The target was a cytochrome c5 family protein from Oceanospirillales.

Target sequence: MIKKLSTGLLLVIACSANATDDYSKELYDIYCTACHAVAASGAPQAFTSEWDDRLDKGITTLVNNAINGIGNMPPMGTCAECSAEDLEDIIRYMAQEQ

Starting minibinder sequence: SVKKYVIALIRIAEAYLQGPNDIFKAIIINQVEVILGLLTEDDKELEVLLKEMHSFLSKPHPEKETVIKVKEYIKKLEKIAAKMN

A model of the two together, with the target as the first chain:
């Protein structure tokens, strides 16, 4: 009885955590890589220190810039299905250093 | 889903039209290449269109001609995307 409950609970927790990371990666791969994985774009490149100065402005500012568009970044980063929370999660995902 | 990548390509191409420049043209080409790498045998109509887009955009053309062609490509992509699941 205890073994079944513990095993089931651990799998559910692991699936939930992986699903959140996987969703951010999925959205990034679909909507963001065209600019954030192409250095010539002028966009801050994912998984580099280019995000450090931008994060100093605050996550809310970065999310608002993504929503409204800024410079060559289109509104919502072309992701019409994204929420503000999704955009925050994607920004945090891209800001991870290698 | 390949459909979401096609929708993203449409949005990138629309952003190009708002301010045509060589950087955004290169971004369109990169997205076309990403999609081409994802296709299966069931995506022949889309494959034909994407190869045409890649060939045209990879060569120098006057900006006015490129804008006209990109508008045409968006319409064709929208028709294909509407048929995709």
């Amino acid at each position: 009885m205890i073994k079944k409950l513990s095993t089931g609970l651990l799998l559910v927790i692991a699936c939930s955590a992986n699903a959140t990371d996987d969703y951010s990666k999925e959205l990034y791969d679909i909507y963001c890589t065209a600019c954030h994985a192409v250095a010539a774009s002028g966009a801050p490149q994912a998984f580099t220190s280019e995000w450090d100065d931008r994060l100093d402005k605050g996550i809310t500012t970065l999310v608002n810039n993504a929503i409204n568009g800024i410079g060559n970044m289109p509104p919502m980063g072309t992701c019409a299905e994204c929420s503000a929370e999704d955009l925050e999660d994607i920004i945090r995902y891209m800001a991870q250093e290698q | 889903s390949v459909k979401k990548y096609v929708i993203a390509l449409i949005r990138i191409a629309e952003a190009y039209l708002q301010g045509p420049n060589d950087i955004f043209k290169a971004i369109i080409i990169n997205q076309v290449e990403v999609i081409l790498g994802l296709l299966t045998e069931d995506d022949k109509e889309l494959e034909v269109l994407l190869k045409e887009m890649h060939s045209f955009l990879s060569k120098p053309h006057p900006e006015k001609e490129t804008v006209i062609k990109v508008k045409e490509y968006i319409k064709k992509l929208e028709k294909i995307a509407a048929k995709m699941n």

All structures, and all judgments of whether an edit strengthened binding, weakened it or left it alone, came from computation rather than measurement.

The first candidate changed the binder's R to E at position 11, in helix 1, where the arginine lay against the target's T78. It was a poorer predicted binder than the starting design, which remained the reference, the running best on which each candidate was built. No reliable placement on the target emerged. The shorter side chain may have lost its hold on T78, or the reversed charge may have suited this acidic target badly.

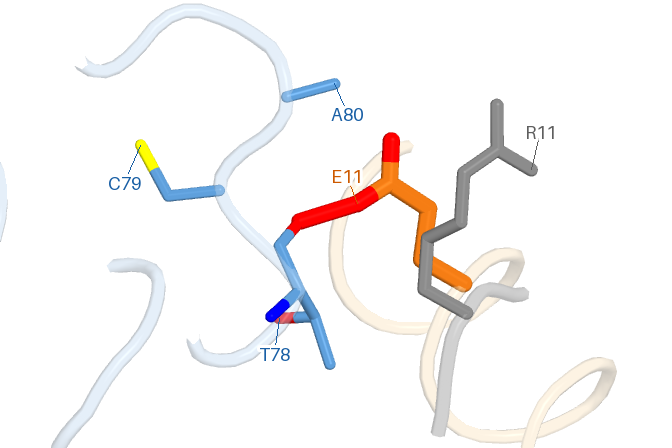
R to E at position 11, with the old side chain in gray, the new one in orange, and target residues T78, C79 and A80 in blue. Dashes in these pictures mark polar contacts in a single prediction; the text follows the consensus of the predictions, so the two can differ.

Also in helix 1, the binder's Y5 rested on the target's D29 and I30. Changing Y to N at position 5 gave a far poorer predicted binder, whose bound position was uncertain. Asparagine was probably too small and polar to cover the surface that the aromatic ring had covered.

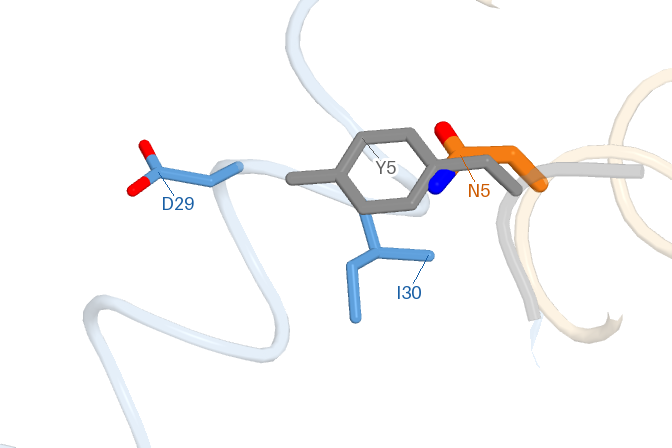
Y to N at position 5, beside target residues D29 and I30.

In helix 2 came I to L at position 27, where the isoleucine sat against the target's A34, C35 and S41. This candidate was a much poorer predicted binder and could not be placed with confidence. Since the two side chains share their size and hydrophobic character, shape was the likely cause: leucine branches farther from the backbone and may have crowded the target.

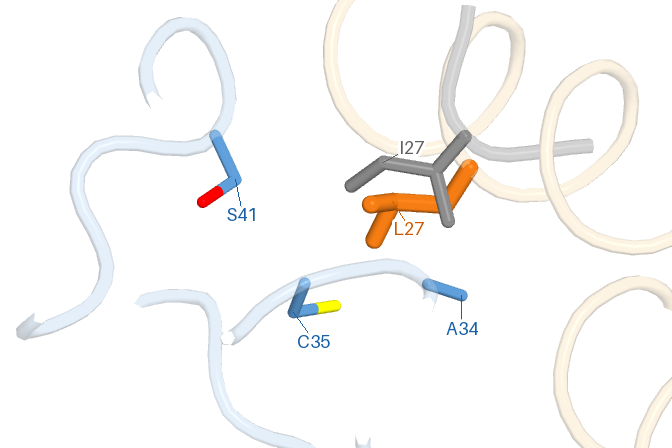
I to L at position 27, with the target's A34, C35 and S41.

The next edit, Q to I at position 31, replaced a helix 2 glutamine that only grazed the target's I30 and A34. The result was a far poorer predicted binder with no dependable bound structure. Such light contacts did not explain so large a loss, though isoleucine would have removed any chance of a side-chain hydrogen bond there.

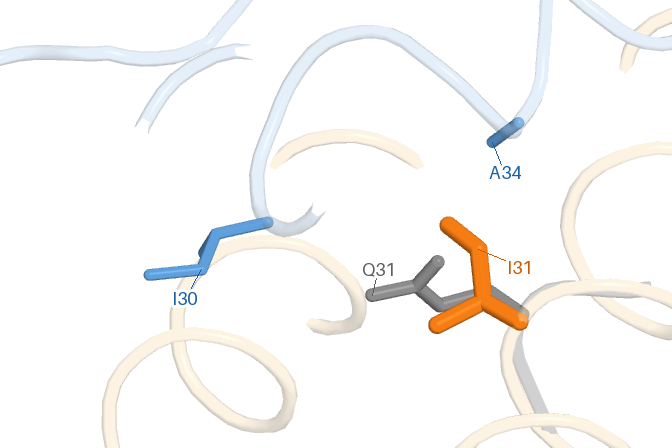
Q to I at position 31, overlaid on the reference's pose near target residues I30 and A34.

Another candidate combined A to L at position 8, where the helix 1 alanine touched the target's Y31, with Q to I at position 31, beside the target's I30 and A34. It too was a far poorer predicted binder, and its placement was unresolved. The edit at position 31 had done great harm alone, so the effect of leucine at position 8 could not be separated out, except that it brought no rescue.

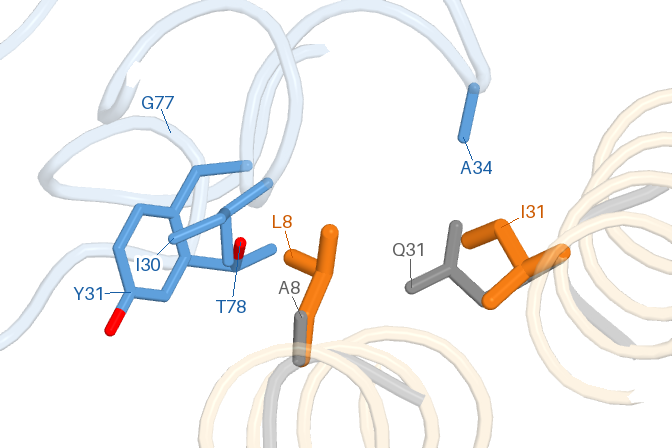
A to L at position 8 and Q to I at position 31, overlaid on the reference's pose with target residues I30, Y31, A34, G77 and T78.

Two helix 1 edits then came together, I to L at position 12 and A to F at position 15. The isoleucine had only brushed the target's A34 and T78, while the alanine lay on its P74. The pair made a far better predicted binder, which became the reference. The binder's L12 now settled against the target's T78, and its F15 spread across the target's N72, P74 and P75. Aromatic rings stack well on prolines, so fuller coverage of this loop plausibly helped, although this comparison could not divide the credit between the edits.

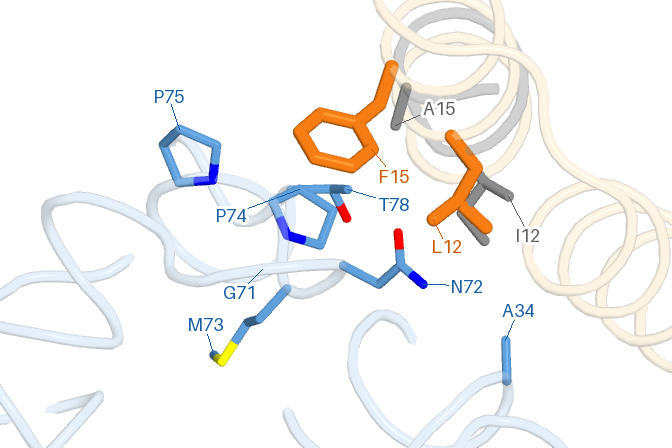
I to L at position 12 and A to F at position 15, with the target's A34, G71 through P75, and T78.

On this new reference, F to M at position 15 replaced the ring lying across the target's N72, P74 and P75. A much poorer predicted binder resulted. Of those partners methionine kept only P74, and the binder's F24 also came away from the target's N72 and P74. A flexible chain apparently could not stand in for a broad, flat ring, which may also have steadied its neighbor.

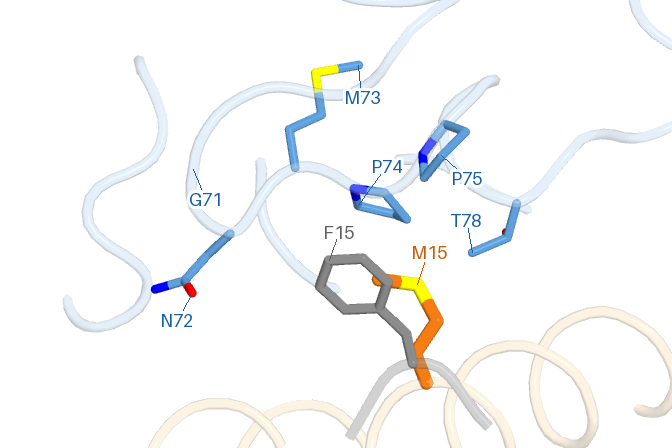
F to M at position 15, facing target residues G71 through P75 and T78.

The same ring, with the same partners, was exchanged in F to L at position 15. This was also a far poorer predicted binder. Leucine reached only the target's P74, while the binder's L12 lost the target's T78 and its F24 lost the target's P74. Hydrophobicity alone seemed insufficient here.

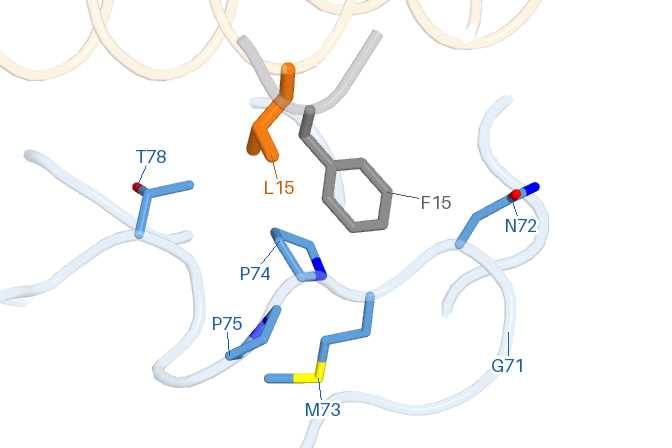
F to L at position 15, facing target residues G71 through P75 and T78.

Next came A to Q at position 8, at the alanine that touched the target's Y31. The candidate was about as good a predicted binder as the reference, and the edit was not kept. Glutamine still lay against Y31 and formed hydrogen bonds to the target's T78 and to the backbone of its Y31 and G77. However, the binder's L12 lost contact with the target's T78, and its F15 with the target's N72 and P75. The polar gains may have been offset by the lost packing.

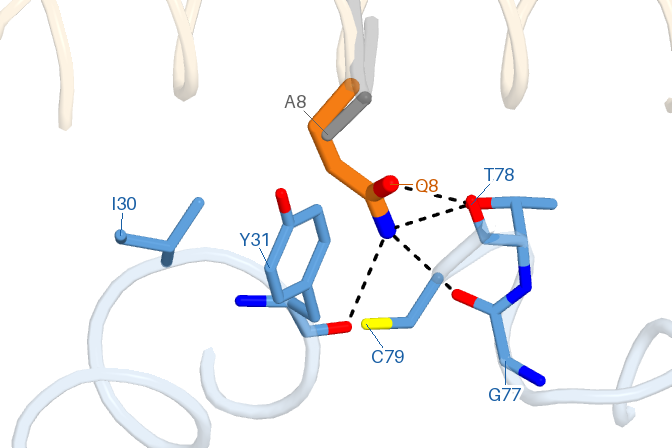
A to Q at position 8, among the target's I30, Y31, G77, T78 and C79.

With L to T at position 12, the leucine resting on the target's T78 gave way to a smaller, more polar residue. That produced a far poorer predicted binder. Threonine scarcely reached T78, and contacts shifted along the binder's helix 2: Q31 gained the target's A34, but I27 lost the target's S41 and N30 lost the target's V38. Leucine's reach probably helped seat the binder as a whole.

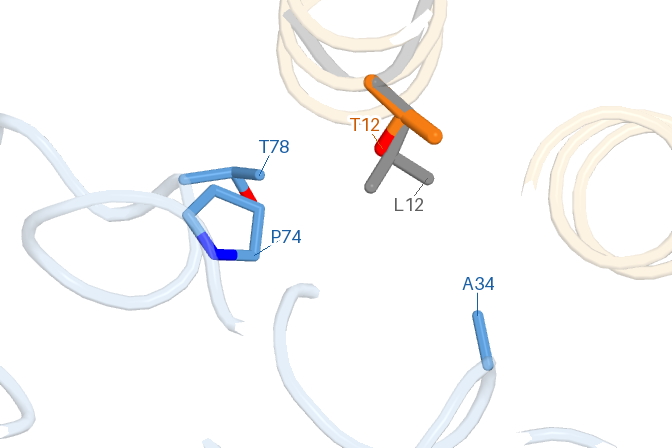
L to T at position 12, with target residues A34, P74 and T78.

The following candidate carried I to A at position 27, at the helix 2 isoleucine that met the target's A34, C35 and S41. It was a better predicted binder and took over as the reference. Alanine only skimmed A34 and C35. Meanwhile, the binder's F15 traded the target's N72 for T78, and its I23 moved from the target's S41 to N72. Taken with the earlier leucine result, this suggested a cramped spot where isoleucine was tolerated but a small side chain let the helix settle more comfortably.

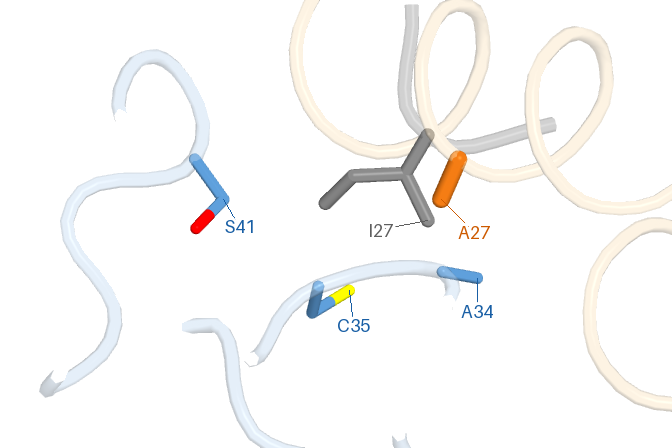
I to A at position 27, with target residues A34, C35 and S41.

Nearby in helix 2, the binder's F24 lay against the target's N72 and P74. Changing F to R at position 24 yielded a far better predicted binder, and this became the reference. Arginine formed hydrogen bonds to the target's N72 and the backbone of its G71. The binder's N21, in a loop, also gained a hydrogen bond to N72, while its F15 picked up the target's N72 and M73 and released T78. This polar edge of the target's loop seemed better served by a long hydrogen-bond donor than by another ring.

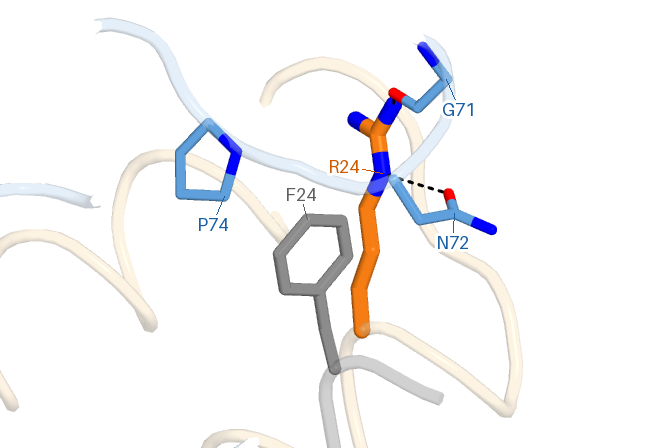
F to R at position 24, beside the target's G71, N72 and P74.

Back in helix 1, K to Q at position 4 replaced a lysine that leaned on the target's I30 and formed a salt bridge with its E81. The candidate was neither a better nor a poorer predicted binder to any clear degree, so the reference stood. Glutamine kept the I30 contact without the salt bridge, suggesting that the charge pair contributed little, as is common for those exposed to water.

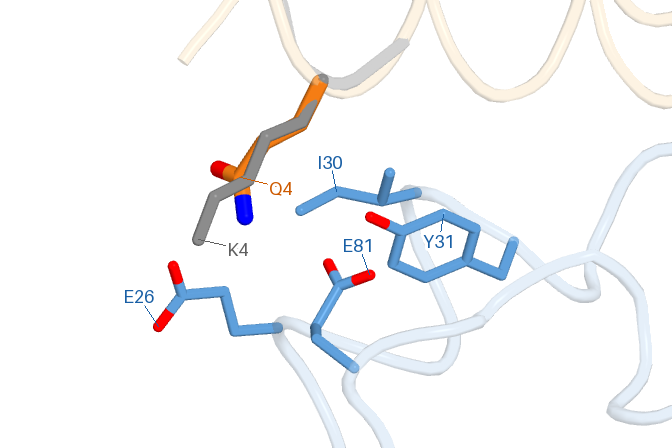
K to Q at position 4, with target residues E26, I30, Y31 and E81.

In helix 4, A to E at position 82 altered a residue with no consistent contact with the target. It gave a comparable predicted binder and was not carried forward. Glutamate found no lasting partner either, presumably because it lay too far from the interface.

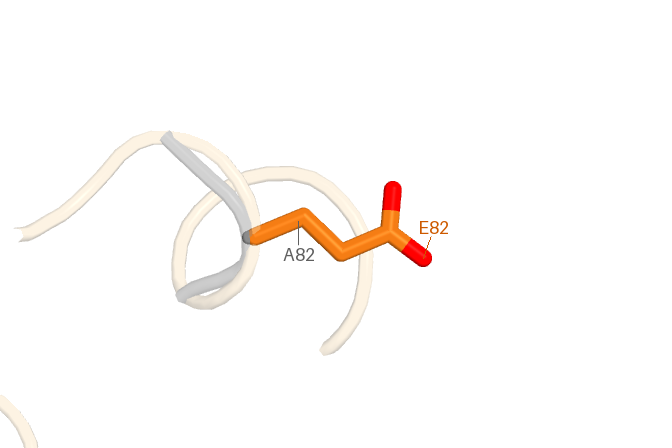
A to E at position 82, with no target residue near enough to be drawn.

The edit V to S at position 34 involved a helix 2 valine that lightly touched the target's T33. As a predicted binder, this candidate was roughly level with the reference, which stayed in place. Serine made the same glancing contact, so this peripheral site appeared to accept either a hydrophobic or a polar side chain.

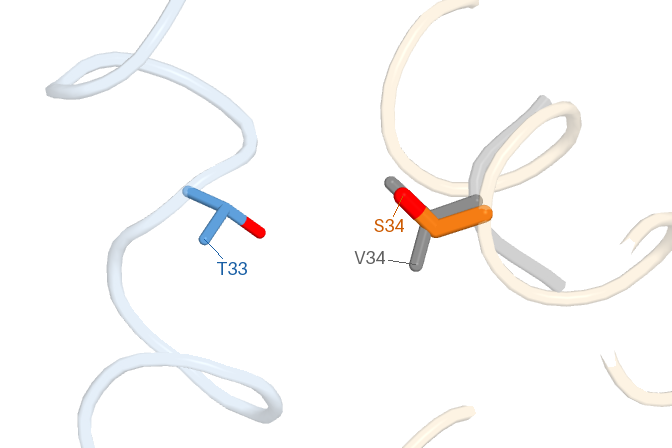
V to S at position 34, next to the target's T33.

Then came F to I at position 15, where the ring by now covered the target's N72, M73, P74 and P75. The candidate was a far poorer predicted binder, with no trustworthy arrangement on the target. Isoleucine, short and branched close to the backbone, probably could not span the loop as phenylalanine had.

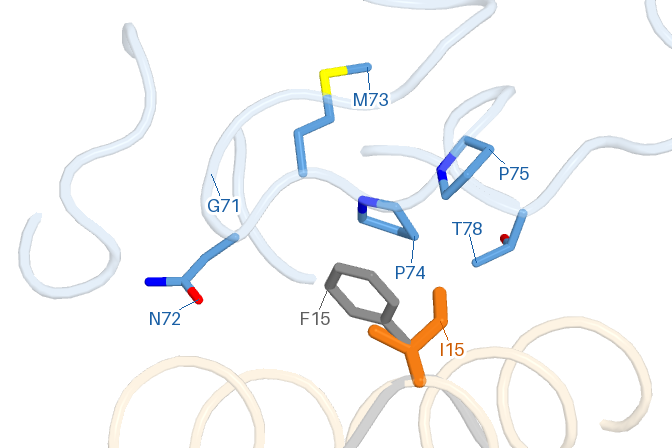
F to I at position 15, overlaid on the reference's pose with target residues G71 through P75 and T78.

The binder's I23, in helix 2, rested against the target's N72. Changing I to T at position 23 left an essentially equivalent predicted binder, and the reference was retained. Threonine lay against N72 as well, so the contact did not seem to require a large hydrophobic group.

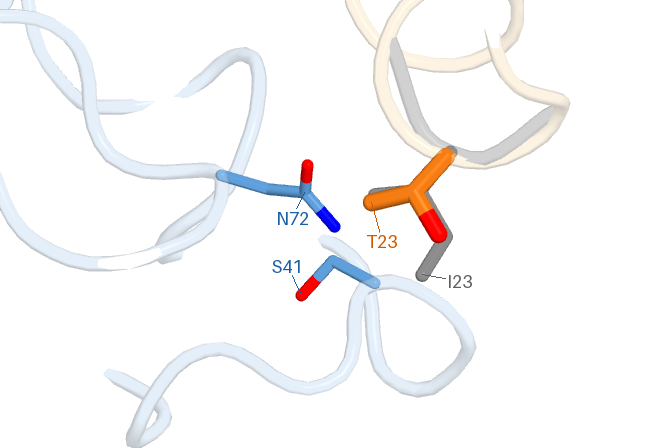
I to T at position 23, with target residues S41 and N72.

The edit F to M at position 15 was then made on the current reference, replacing the ring that spanned the target's N72 through P75. It gave a poorer predicted binder. Methionine held on to N72, M73 and P74 but missed P75. The loss was milder than with the earlier methionine, perhaps because the binder's R24 now helped hold the loop, though position 27 had changed in between too.

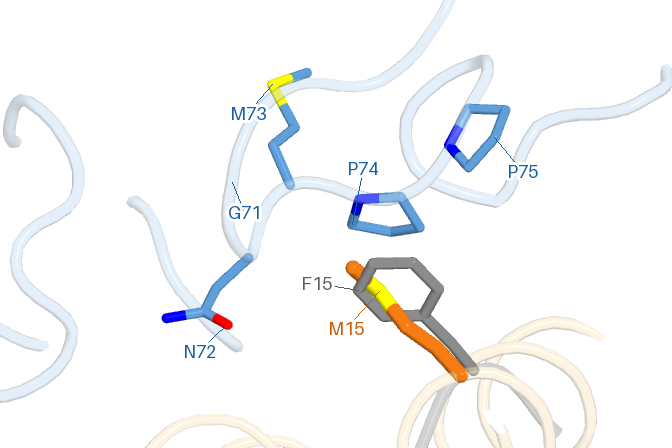
F to M at position 15, alongside target residues G71 through P75.

The best design overall therefore carried I to L at position 12, A to F at position 15, F to R at position 24 and I to A at position 27. It was a far better predicted binder than the start, with a confidently modelled interface.

Final sequence: SVKKYVIALIRLAEFYLQGPNDIRKAAIINQVEVILGLLTEDDKELEVLLKEMHSFLSKPHPEKETVIKVKEYIKKLEKIAAKMN

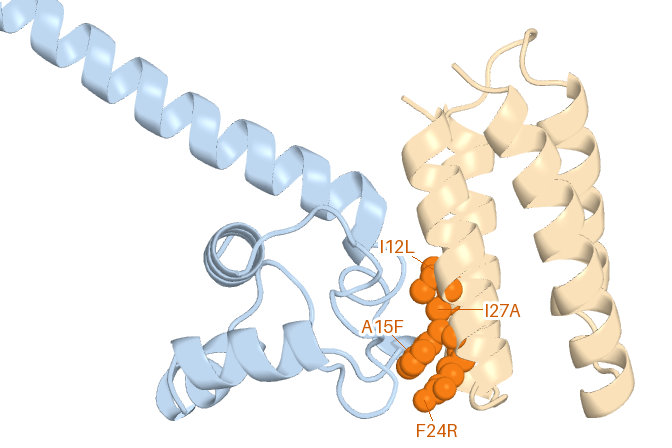
The whole final complex, with the target in pale blue, the binder in pale orange, and the side chains that differ from the start as orange spheres.

The predictions favored a binder that held the target's loop from G71 to T78 with both packing and hydrogen bonds. That meant phenylalanine at binder position 15 to cover the target's N72 through P75, and arginine at position 24 to bond with its G71 and N72. Leucine at position 12 and arginine at position 11 both lay against the target's T78, the arginine also bonding to its backbone. Against the target's helix, the predictions favored tyrosine at position 5, over D29 and I30, and glutamine at position 31, which in the final model bonded to the backbone of I30. Position 27 did best with a small alanine. The binder's N21 and N30 added hydrogen bonds to the target's N72 and the backbone of its A34, respectively, but were never varied.

Binder positions 4, 8, 23, 34 and 82 accepted the polar replacements tried without clear gain or loss. The choices to avoid, as predicted, were methionine, leucine or isoleucine at position 15, a small polar residue at 5 or 12, glutamate at 11, leucine at 27 and isoleucine at 31.